Engineer: The target is RsmD, a 16S rRNA (guanine(966)-N(2))-methyltransferase from Bacillota, with this sequence: MHEELKKMRIVAGAFRSRTIDAVAGSTTRPTADKIKEAVFSRIGPYFEGGCMLDAYAGSGNISFEALSRGMAESRLCDISAKAIATIRANAARLGVEERCRIYRRDVFAMLDVFVDEGVRFDLVYLDPPYRKQRNAELMLALETRGLLREAAWVIVESRSEDVFAQSYGQLEKVKEHTYGITRITCYRRSA

The starting design is a minibinder of 64 residues: MEEVKQEIYNRLKEELKDPEKFTSYEIVQIIEKAIDEYIKENGPIEPEDQNEIFVFVIKKIKSQ

Predicted complex (target, then binder):
Amino acid sequence: MHEELKKMRIVAGAFRSRTIDAVAGSTTRPTADKIKEAVFSRIGPYFEGGCMLDAYAGSGNISFEALSRGMAESRLCDISAKAIATIRANAARLGVEERCRIYRRDVFAMLDVFVDEGVRFDLVYLDPPYRKQRNAELMLALETRGLLREAAWVIVESRSEDVFAQSYGQLEKVKEHTYGITRITCYRRSA
Amino acid sequence: MEEVKQEIYNRLKEELKDPEKFTSYEIVQIIEKAIDEYIKENGPIEPEDQNEIFVFVIKKIKSQ
């Protein structure tokens, strides 16, 4: 059975049941649907517009789920050329290229660009390679640069042993849950 | 590495002399294309160095 391309399924919204390709060589456990459902039930389940940042986008899985559920646009960052190619192919398959801005750069290198564009994010998703995570630093940088909309969500996907502070500026931790080796930490920006 | 930063900026400064004619996303894509072309001509550059080049060039373009 297993030389096949990994596929992920969009759980809800306009693209429900459509599949997208994973980036080749992923070794993550198959808990993505469970985690997506839990996260989007809390922060959605549907959106009426808004802009999100997929800071370590991979295949774009989270972005395409959010777009399916009504998010108007996503900015997707990943340093991997393989990931960028996968994101572009998936966006084309779903017909959402015009709703995606795709950056082949480290998200920290893009922060000043986002400031110059005047964007403020309604949702930020952080899923870096776990040995290289700088989630706390990034959350503080987003906050201090004014890149978060009032009531924005910031979602951190990390190793179960990673622990993050109760707050970062106006971001307040409202939920933390462990799914095996994966922890999801949800922050909400207050006012 | 300063020579690389300056060379890539020099390739783009005329095209992007009035950056307000472009969206920021368009500017980013133009810079990325120039970095890719440089790599094709001169060999690979580490991702961290590419980030430094990108930051230098976009700051220079926007400060014109």

What does the site look like?

Analyst: Every structure and outcome here is computed, and none is measured. The site combines a target strand carrying R101, I102 and Y103, a positively charged loop with R104 and R105, and a helix with nonpolar A109, M110 and V113 followed by acidic D116 and E117.

On the binder's second helix, Y25 lies along that strand, S24 rests against target E117, and V28 meets target Y103, M110 and V113. Binder E32 and D36 form salt bridges to the loop. On the third helix, F54 and V55 cover the nonpolar patch, Q50 hydrogen-bonds to target R105, and K62 pairs with target D116.

Engineer: The first round makes the binder edits F54Y and K60Y. What happens?

Analyst: The variant is predicted to bind more weakly, so the starting design stays. Binder F54 sits against target R105, M110 and V113, while binder K60 has no lasting contact. The variant cannot be placed reliably, so its contacts are unknown. Tyrosine's hydroxyl may be costly to bury in a largely nonpolar patch, but the effects of the two edits cannot be separated.

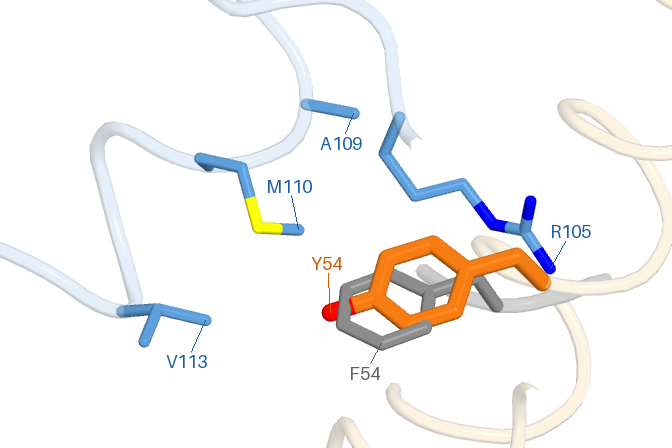
Binder edit F54Y is shown with the old side chain in gray, the new one in orange, and target R105, A109, M110 and V113 in blue. Here and below, any dashes link polar atoms that lie close in one sampled model; the description keeps to bonds found in a majority of the models.

Engineer: What about E32N, on the second helix?

Analyst: It is predicted to be helpful and gives the best design so far. The glutamate forms salt bridges with target R104 and R105, whereas asparagine hydrogen-bonds to R105 and to the backbone of R104. A shorter, neutral amide can both donate and accept hydrogen bonds, which may fit this loop better than an opposite charge does.

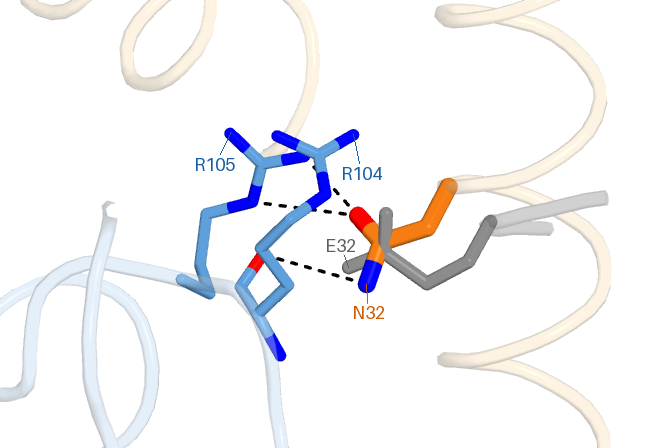
Binder edit E32N is shown beside target R104 and R105.

Engineer: With N32 carried forward, how does Q50L fare?

Analyst: Weaker binding is predicted, and the edit is dropped. In the best design so far, binder Q50 only grazes target R104 and R105, and leucine just brushes R105. Such faint contacts explain little, though a polar side chain may be more comfortable beside arginines.

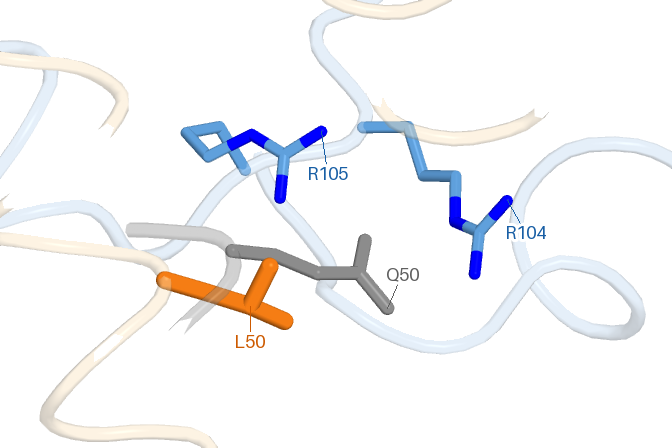
Binder edit Q50L appears with target R104 and R105.

Engineer: The next round pairs P47M with F54W, both on the third helix.

Analyst: That pair is predicted to be very harmful and is not kept. Beforehand, binder P47 lightly touches target I79, and binder F54 lies against target R105, A109 and M110. Afterward, no dependable binding arrangement emerges. Tryptophan may be too bulky for the patch, although losing the proline could also matter.

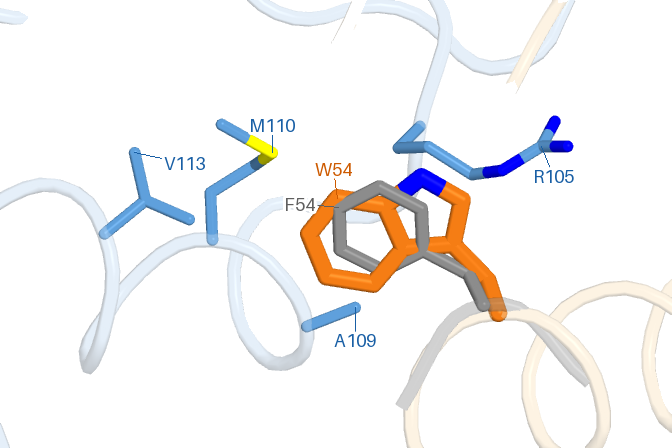
Binder edit F54W is drawn among target R105, A109, M110 and V113.

Engineer: And F54D alone?

Analyst: This variant is predicted to bind much more weakly, so phenylalanine stays. Its ring covers target R105, A109 and M110, while the aspartate version has no trustworthy placement. Here the loss belongs to position 54 alone. The likely reason is that a small, charged group cannot replace the ring's nonpolar surface, even with an arginine nearby.

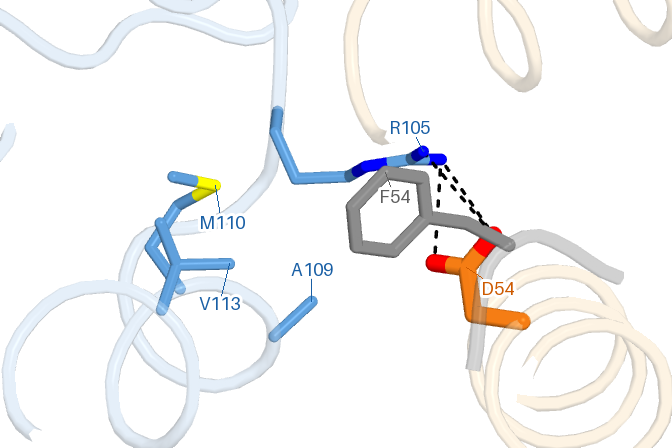
Target R105, A109, M110 and V113 are shown around binder edit F54D.

Engineer: What does K62Y do, near the end of the third helix?

Analyst: It is predicted to be harmful, and lysine is retained. Binder K62 forms a salt bridge with target D116, which tyrosine hardly reaches. This acidic edge of the site seems to prefer a flexible, positively charged partner to a neutral ring.

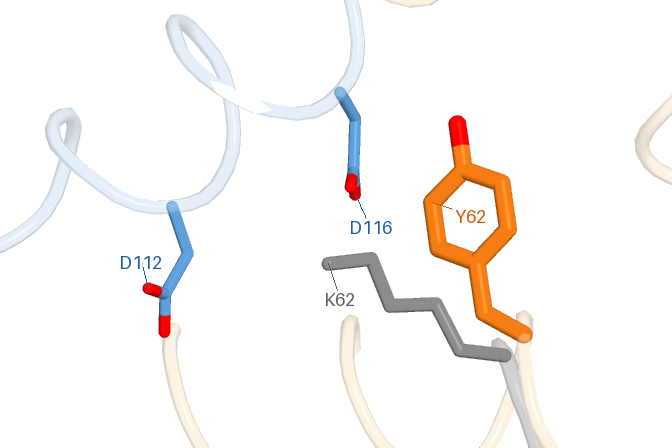
Binder edit K62Y is shown near target D112 and D116.

Engineer: Next come S24P and Y25E together, on the second helix.

Analyst: The result is predicted to bind much more tightly and becomes the best design so far. Proline rests against target E117, as serine does. Glutamate keeps the tyrosine's contacts with target R101 and Y103 and its hydrogen bond to the I102 backbone, but no longer packs against I102. Elsewhere, binder N32 settles against target R104, binder V28 loses target V113, and binder Q29 loses a hydrogen bond to the target's I102 backbone.

These contacts do not readily explain so large a gain. Proline may steady the early part of the helix, and glutamate may suit the positive charge of target R101, but neither edit is isolated.

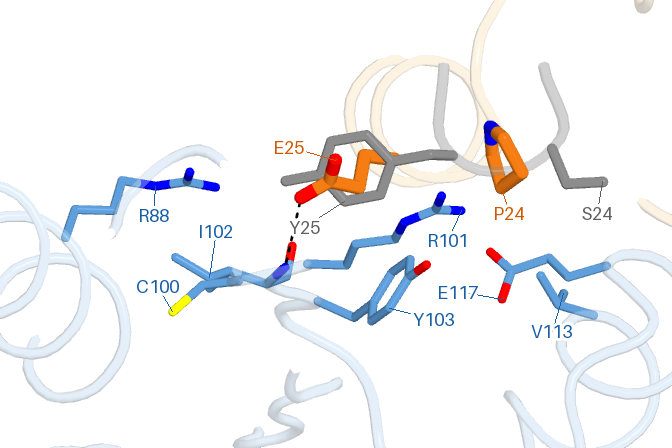
Binder edits Y25E and S24P appear with target R88, C100, R101, I102, Y103, V113 and E117.

Engineer: On that background, what do N32E, N51D and F54I give?

Analyst: Together they are predicted to be very harmful, and none is carried forward. Before the edits, binder N32 hydrogen-bonds to target R105 and the R104 backbone. Binder N51 also bonds to R105 and leans on target D106 and A109, while binder F54 covers target R105, A109, M110 and V113. The variant's position on the target is uncertain. Undoing the helpful asparagine at 32 and removing the ring are plausible causes, but the blame cannot be divided.

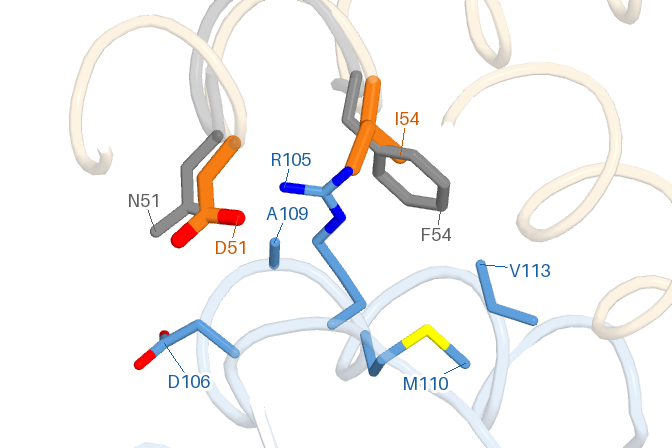
Binder edits N51D and F54I are laid onto the earlier design's pose, beside target R105, D106, A109, M110 and V113.

Engineer: How about V28T with N32Q?

Analyst: Much weaker binding is predicted, so both are discarded. Binder V28 nestles against target Y103 and M110, and binder N32 holds the arginine loop. No reliable complex shows what their replacements do. Threonine puts a hydroxyl into a nonpolar contact, and glutamine's extra carbon may carry the amide past its partners. Either could account for the loss.

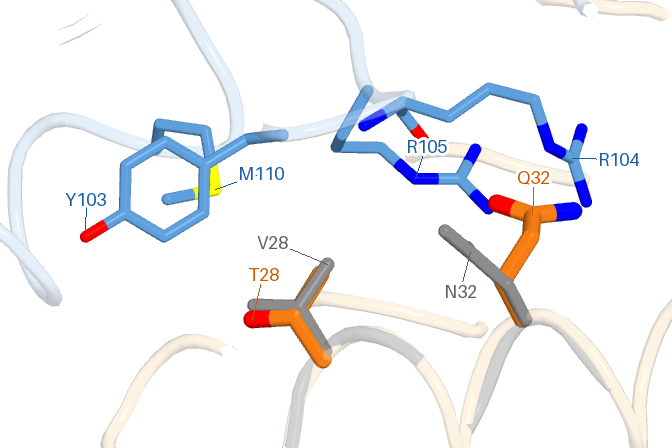
Binder edits N32Q and V28T are overlaid on the earlier design's pose, with target Y103, R104, R105 and M110.

Engineer: What is the outcome for P47K?

Analyst: The edit is predicted to be very harmful, and proline remains. Binder P47 has no persistent target contact in this design, and lysine only skims target I79, so the contacts do not explain the result. Proline might help shape the beginning of the third helix.

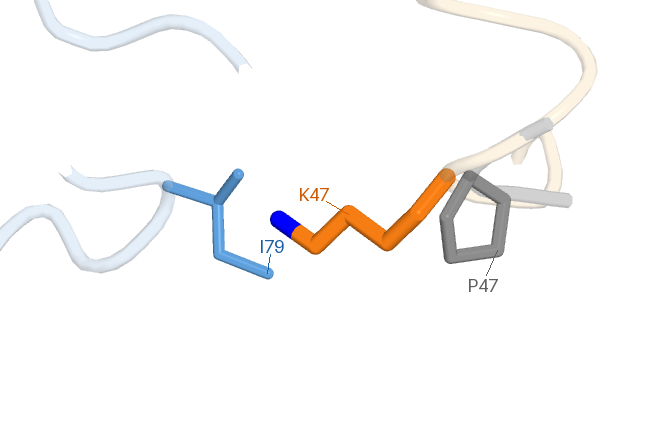
Binder edit P47K is shown with target I79.

Engineer: This round combines V28E, Q50G and Q64R.

Analyst: That design is predicted to bind far more weakly and is set aside. Binder V28 contacts target Y103 and M110, binder Q50 grazes target R105, and Q64, at the binder's tail, has no regular partner. The variant finds no convincing position. Burying a charge at 28 is a plausible cost, and glycine could also loosen the third helix.

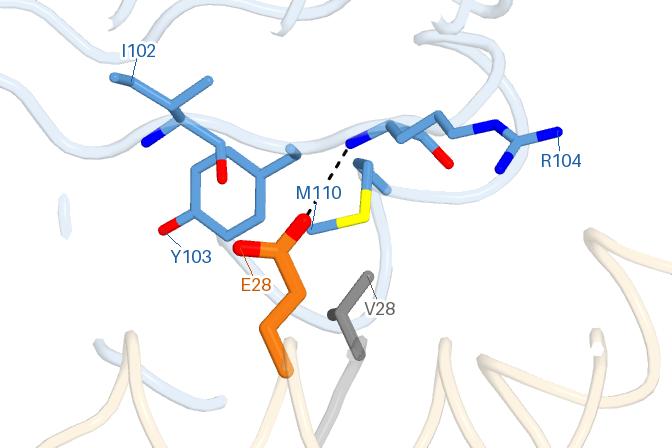
Binder edit V28E is drawn with target I102, Y103, R104 and M110.

Engineer: And I8L, in the first helix?

Analyst: It is predicted to be harmless, with binding about the same, and the best design so far keeps I8. Neither side chain makes sustained contact with the target. Exchanging similar nonpolar residues away from the interface probably disturbs little.

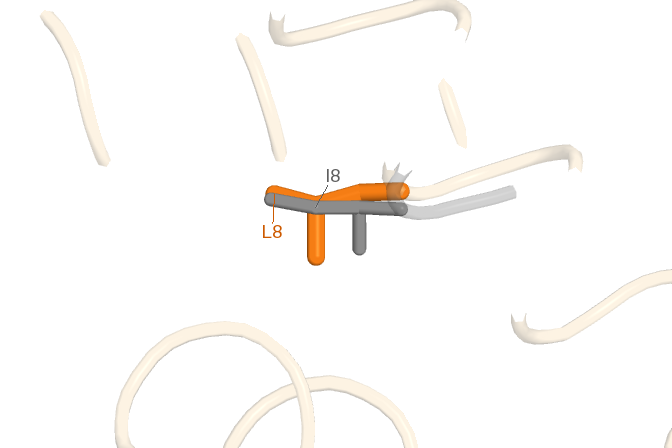
Binder edit I8L is shown with no target residue close enough to draw.

Engineer: What follows from Q29Y, D36A and F54T?

Analyst: The combination is predicted to be very harmful and goes no further. Binder Q29 has only a glancing contact with target R88, but binder D36 forms a salt bridge with target R104, and binder F54 spans target R105 and the nonpolar patch. The new contacts cannot be read with confidence. Alanine cannot keep the salt bridge, and threonine offers much less surface than a ring, so both may contribute, as might the bulkier residue at 29.

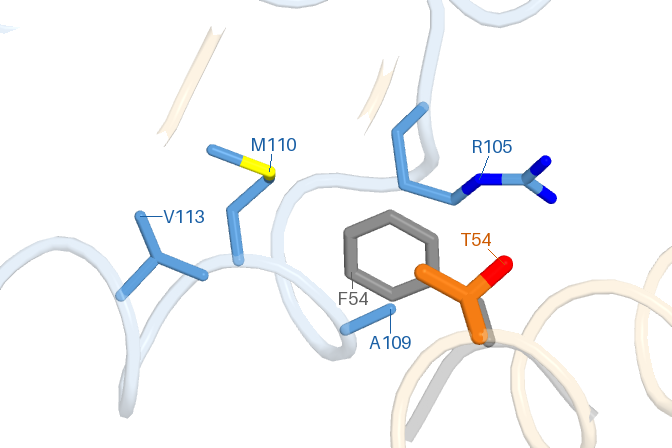
Binder edit F54T is placed on the earlier design's pose, among target R105, A109, M110 and V113.

Engineer: What do E25Y, I27K and N51D do together?

Analyst: They are predicted to be helpful, and all three enter the best design so far. The restored tyrosine keeps the glutamate's contacts, packs against target I102 again and adds a backbone hydrogen bond with target E117. Position 27, on the second helix, has no steady partner as either isoleucine or lysine. At 51, the hydrogen bond to target R105 becomes a salt bridge, and packing against target D106 and A109 gives way to a hydrogen bond with the D106 backbone. That also leaves the new negative charge close to that of D106.

Elsewhere, binder P24 gains target D116, binder V28 regains target V113, and binder Q29 recovers its bond to the target's I102 backbone. Binder N32 and F54 lose their packing against target R104 and A109, respectively. The salt bridge may outweigh the nearby repulsion, but no single edit can take the credit. N51D also appears in an earlier losing combination, which shows how little a group's outcome says about each member.

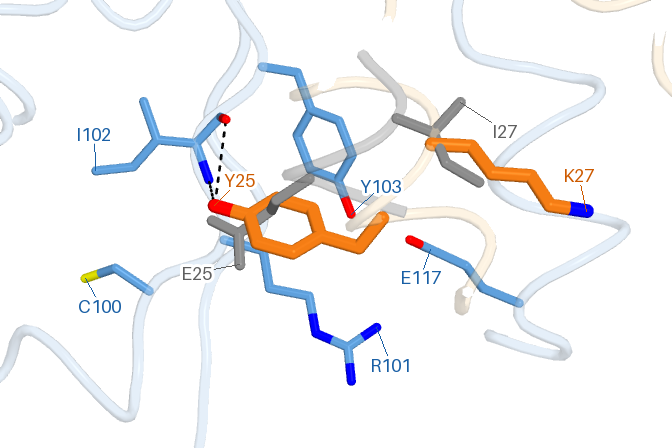
Binder edits E25Y and I27K appear beside target C100, R101, I102, Y103 and E117.

Engineer: From there, how does P24I compare?

Analyst: Predicted binding is essentially unchanged, so proline stays. Both side chains rest against target D116 and E117. With isoleucine, binder D51 gains packing against target A109 and binder K62 against target D116, while binder Q50 loses a hydrogen bond to target R105. Proline's particular backbone geometry therefore seems dispensable here, at least in this design.

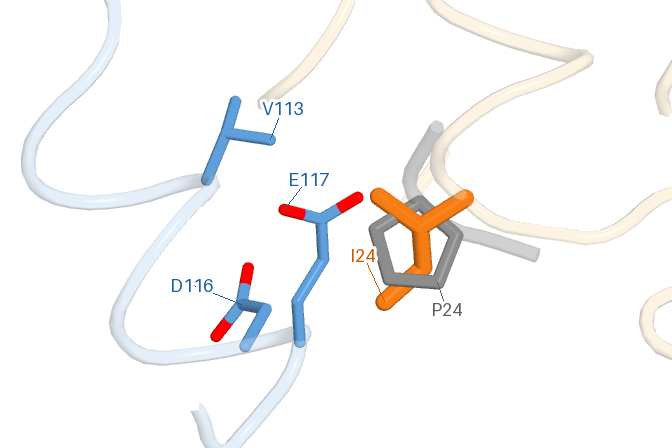
Binder edit P24I is shown with target V113, D116 and E117.

Engineer: What about N32Q with F54Q?

Analyst: The pair is predicted to bind much more weakly and is not adopted. Binder N32 lies against target R105 and hydrogen-bonds to it, while binder F54 meets target R105, M110 and V113. With the glutamines, the binding arrangement is unresolved. A longer amide at 32 and a polar chain in place of the ring could each spoil the fit.

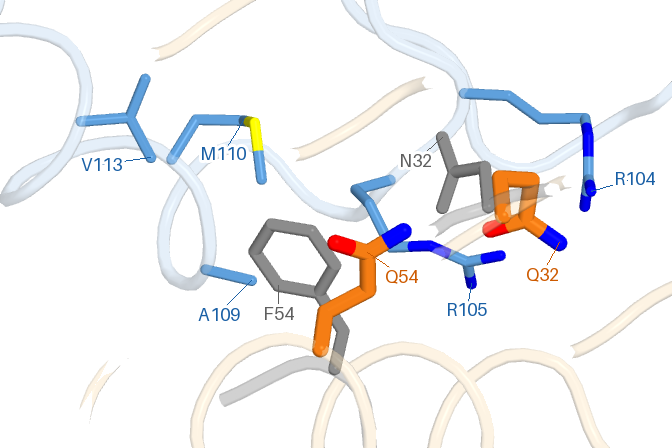
Binder edits F54Q and N32Q are superimposed on the earlier design's pose, with target R104, R105, A109, M110 and V113.

Engineer: Which design is best overall?

Analyst: It is the one carrying S24P, I27K, E32N and N51D, with position 25 back at tyrosine. It is predicted to bind much more tightly than the start, and its modelled interface is confident. Its sequence is: MEEVKQEIYNRLKEELKDPEKFTPYEKVQIINKAIDEYIKENGPIEPEDQDEIFVFVIKKIKSQ

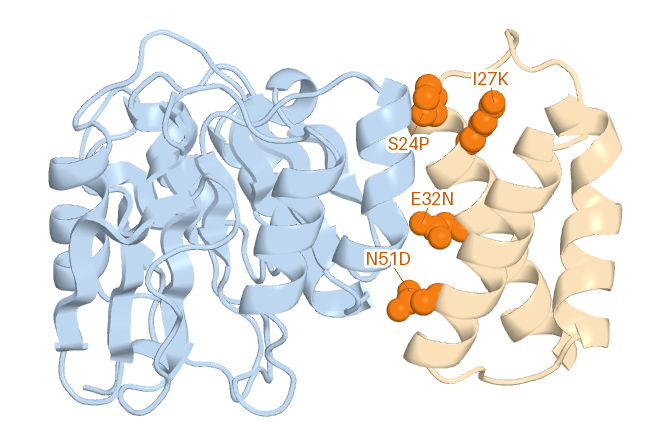
The whole final complex is shown with the target in pale blue, the binder in pale orange, and side chains that differ from the start as orange spheres.

Engineer: So what does this target want from a binder?

Analyst: The predictions favor a nonpolar center, with binder F54, V28 and V55 covering target Y103, A109, M110 and V113. Every variant that replaces F54 or V28 fares worse, though only F54D is tested alone.

Around the target's arginine loop they favor polar partners: a short amide at binder position 32, glutamine over leucine at 50 and, less certainly, aspartates at 36 and 51. Binder Y25 and Q29 hydrogen-bond to the target strand's backbone, and glutamate can also do so from 25. Position 24 accepts proline or isoleucine. At the edges, binder K62 pairs with target D116, and binder E48 with target K132, although E48 is never varied.

The predictions argue against putting charged or polar groups in the center, trading the lysine at 62 for a neutral ring, or assuming that P47 is free to change because it makes so little contact.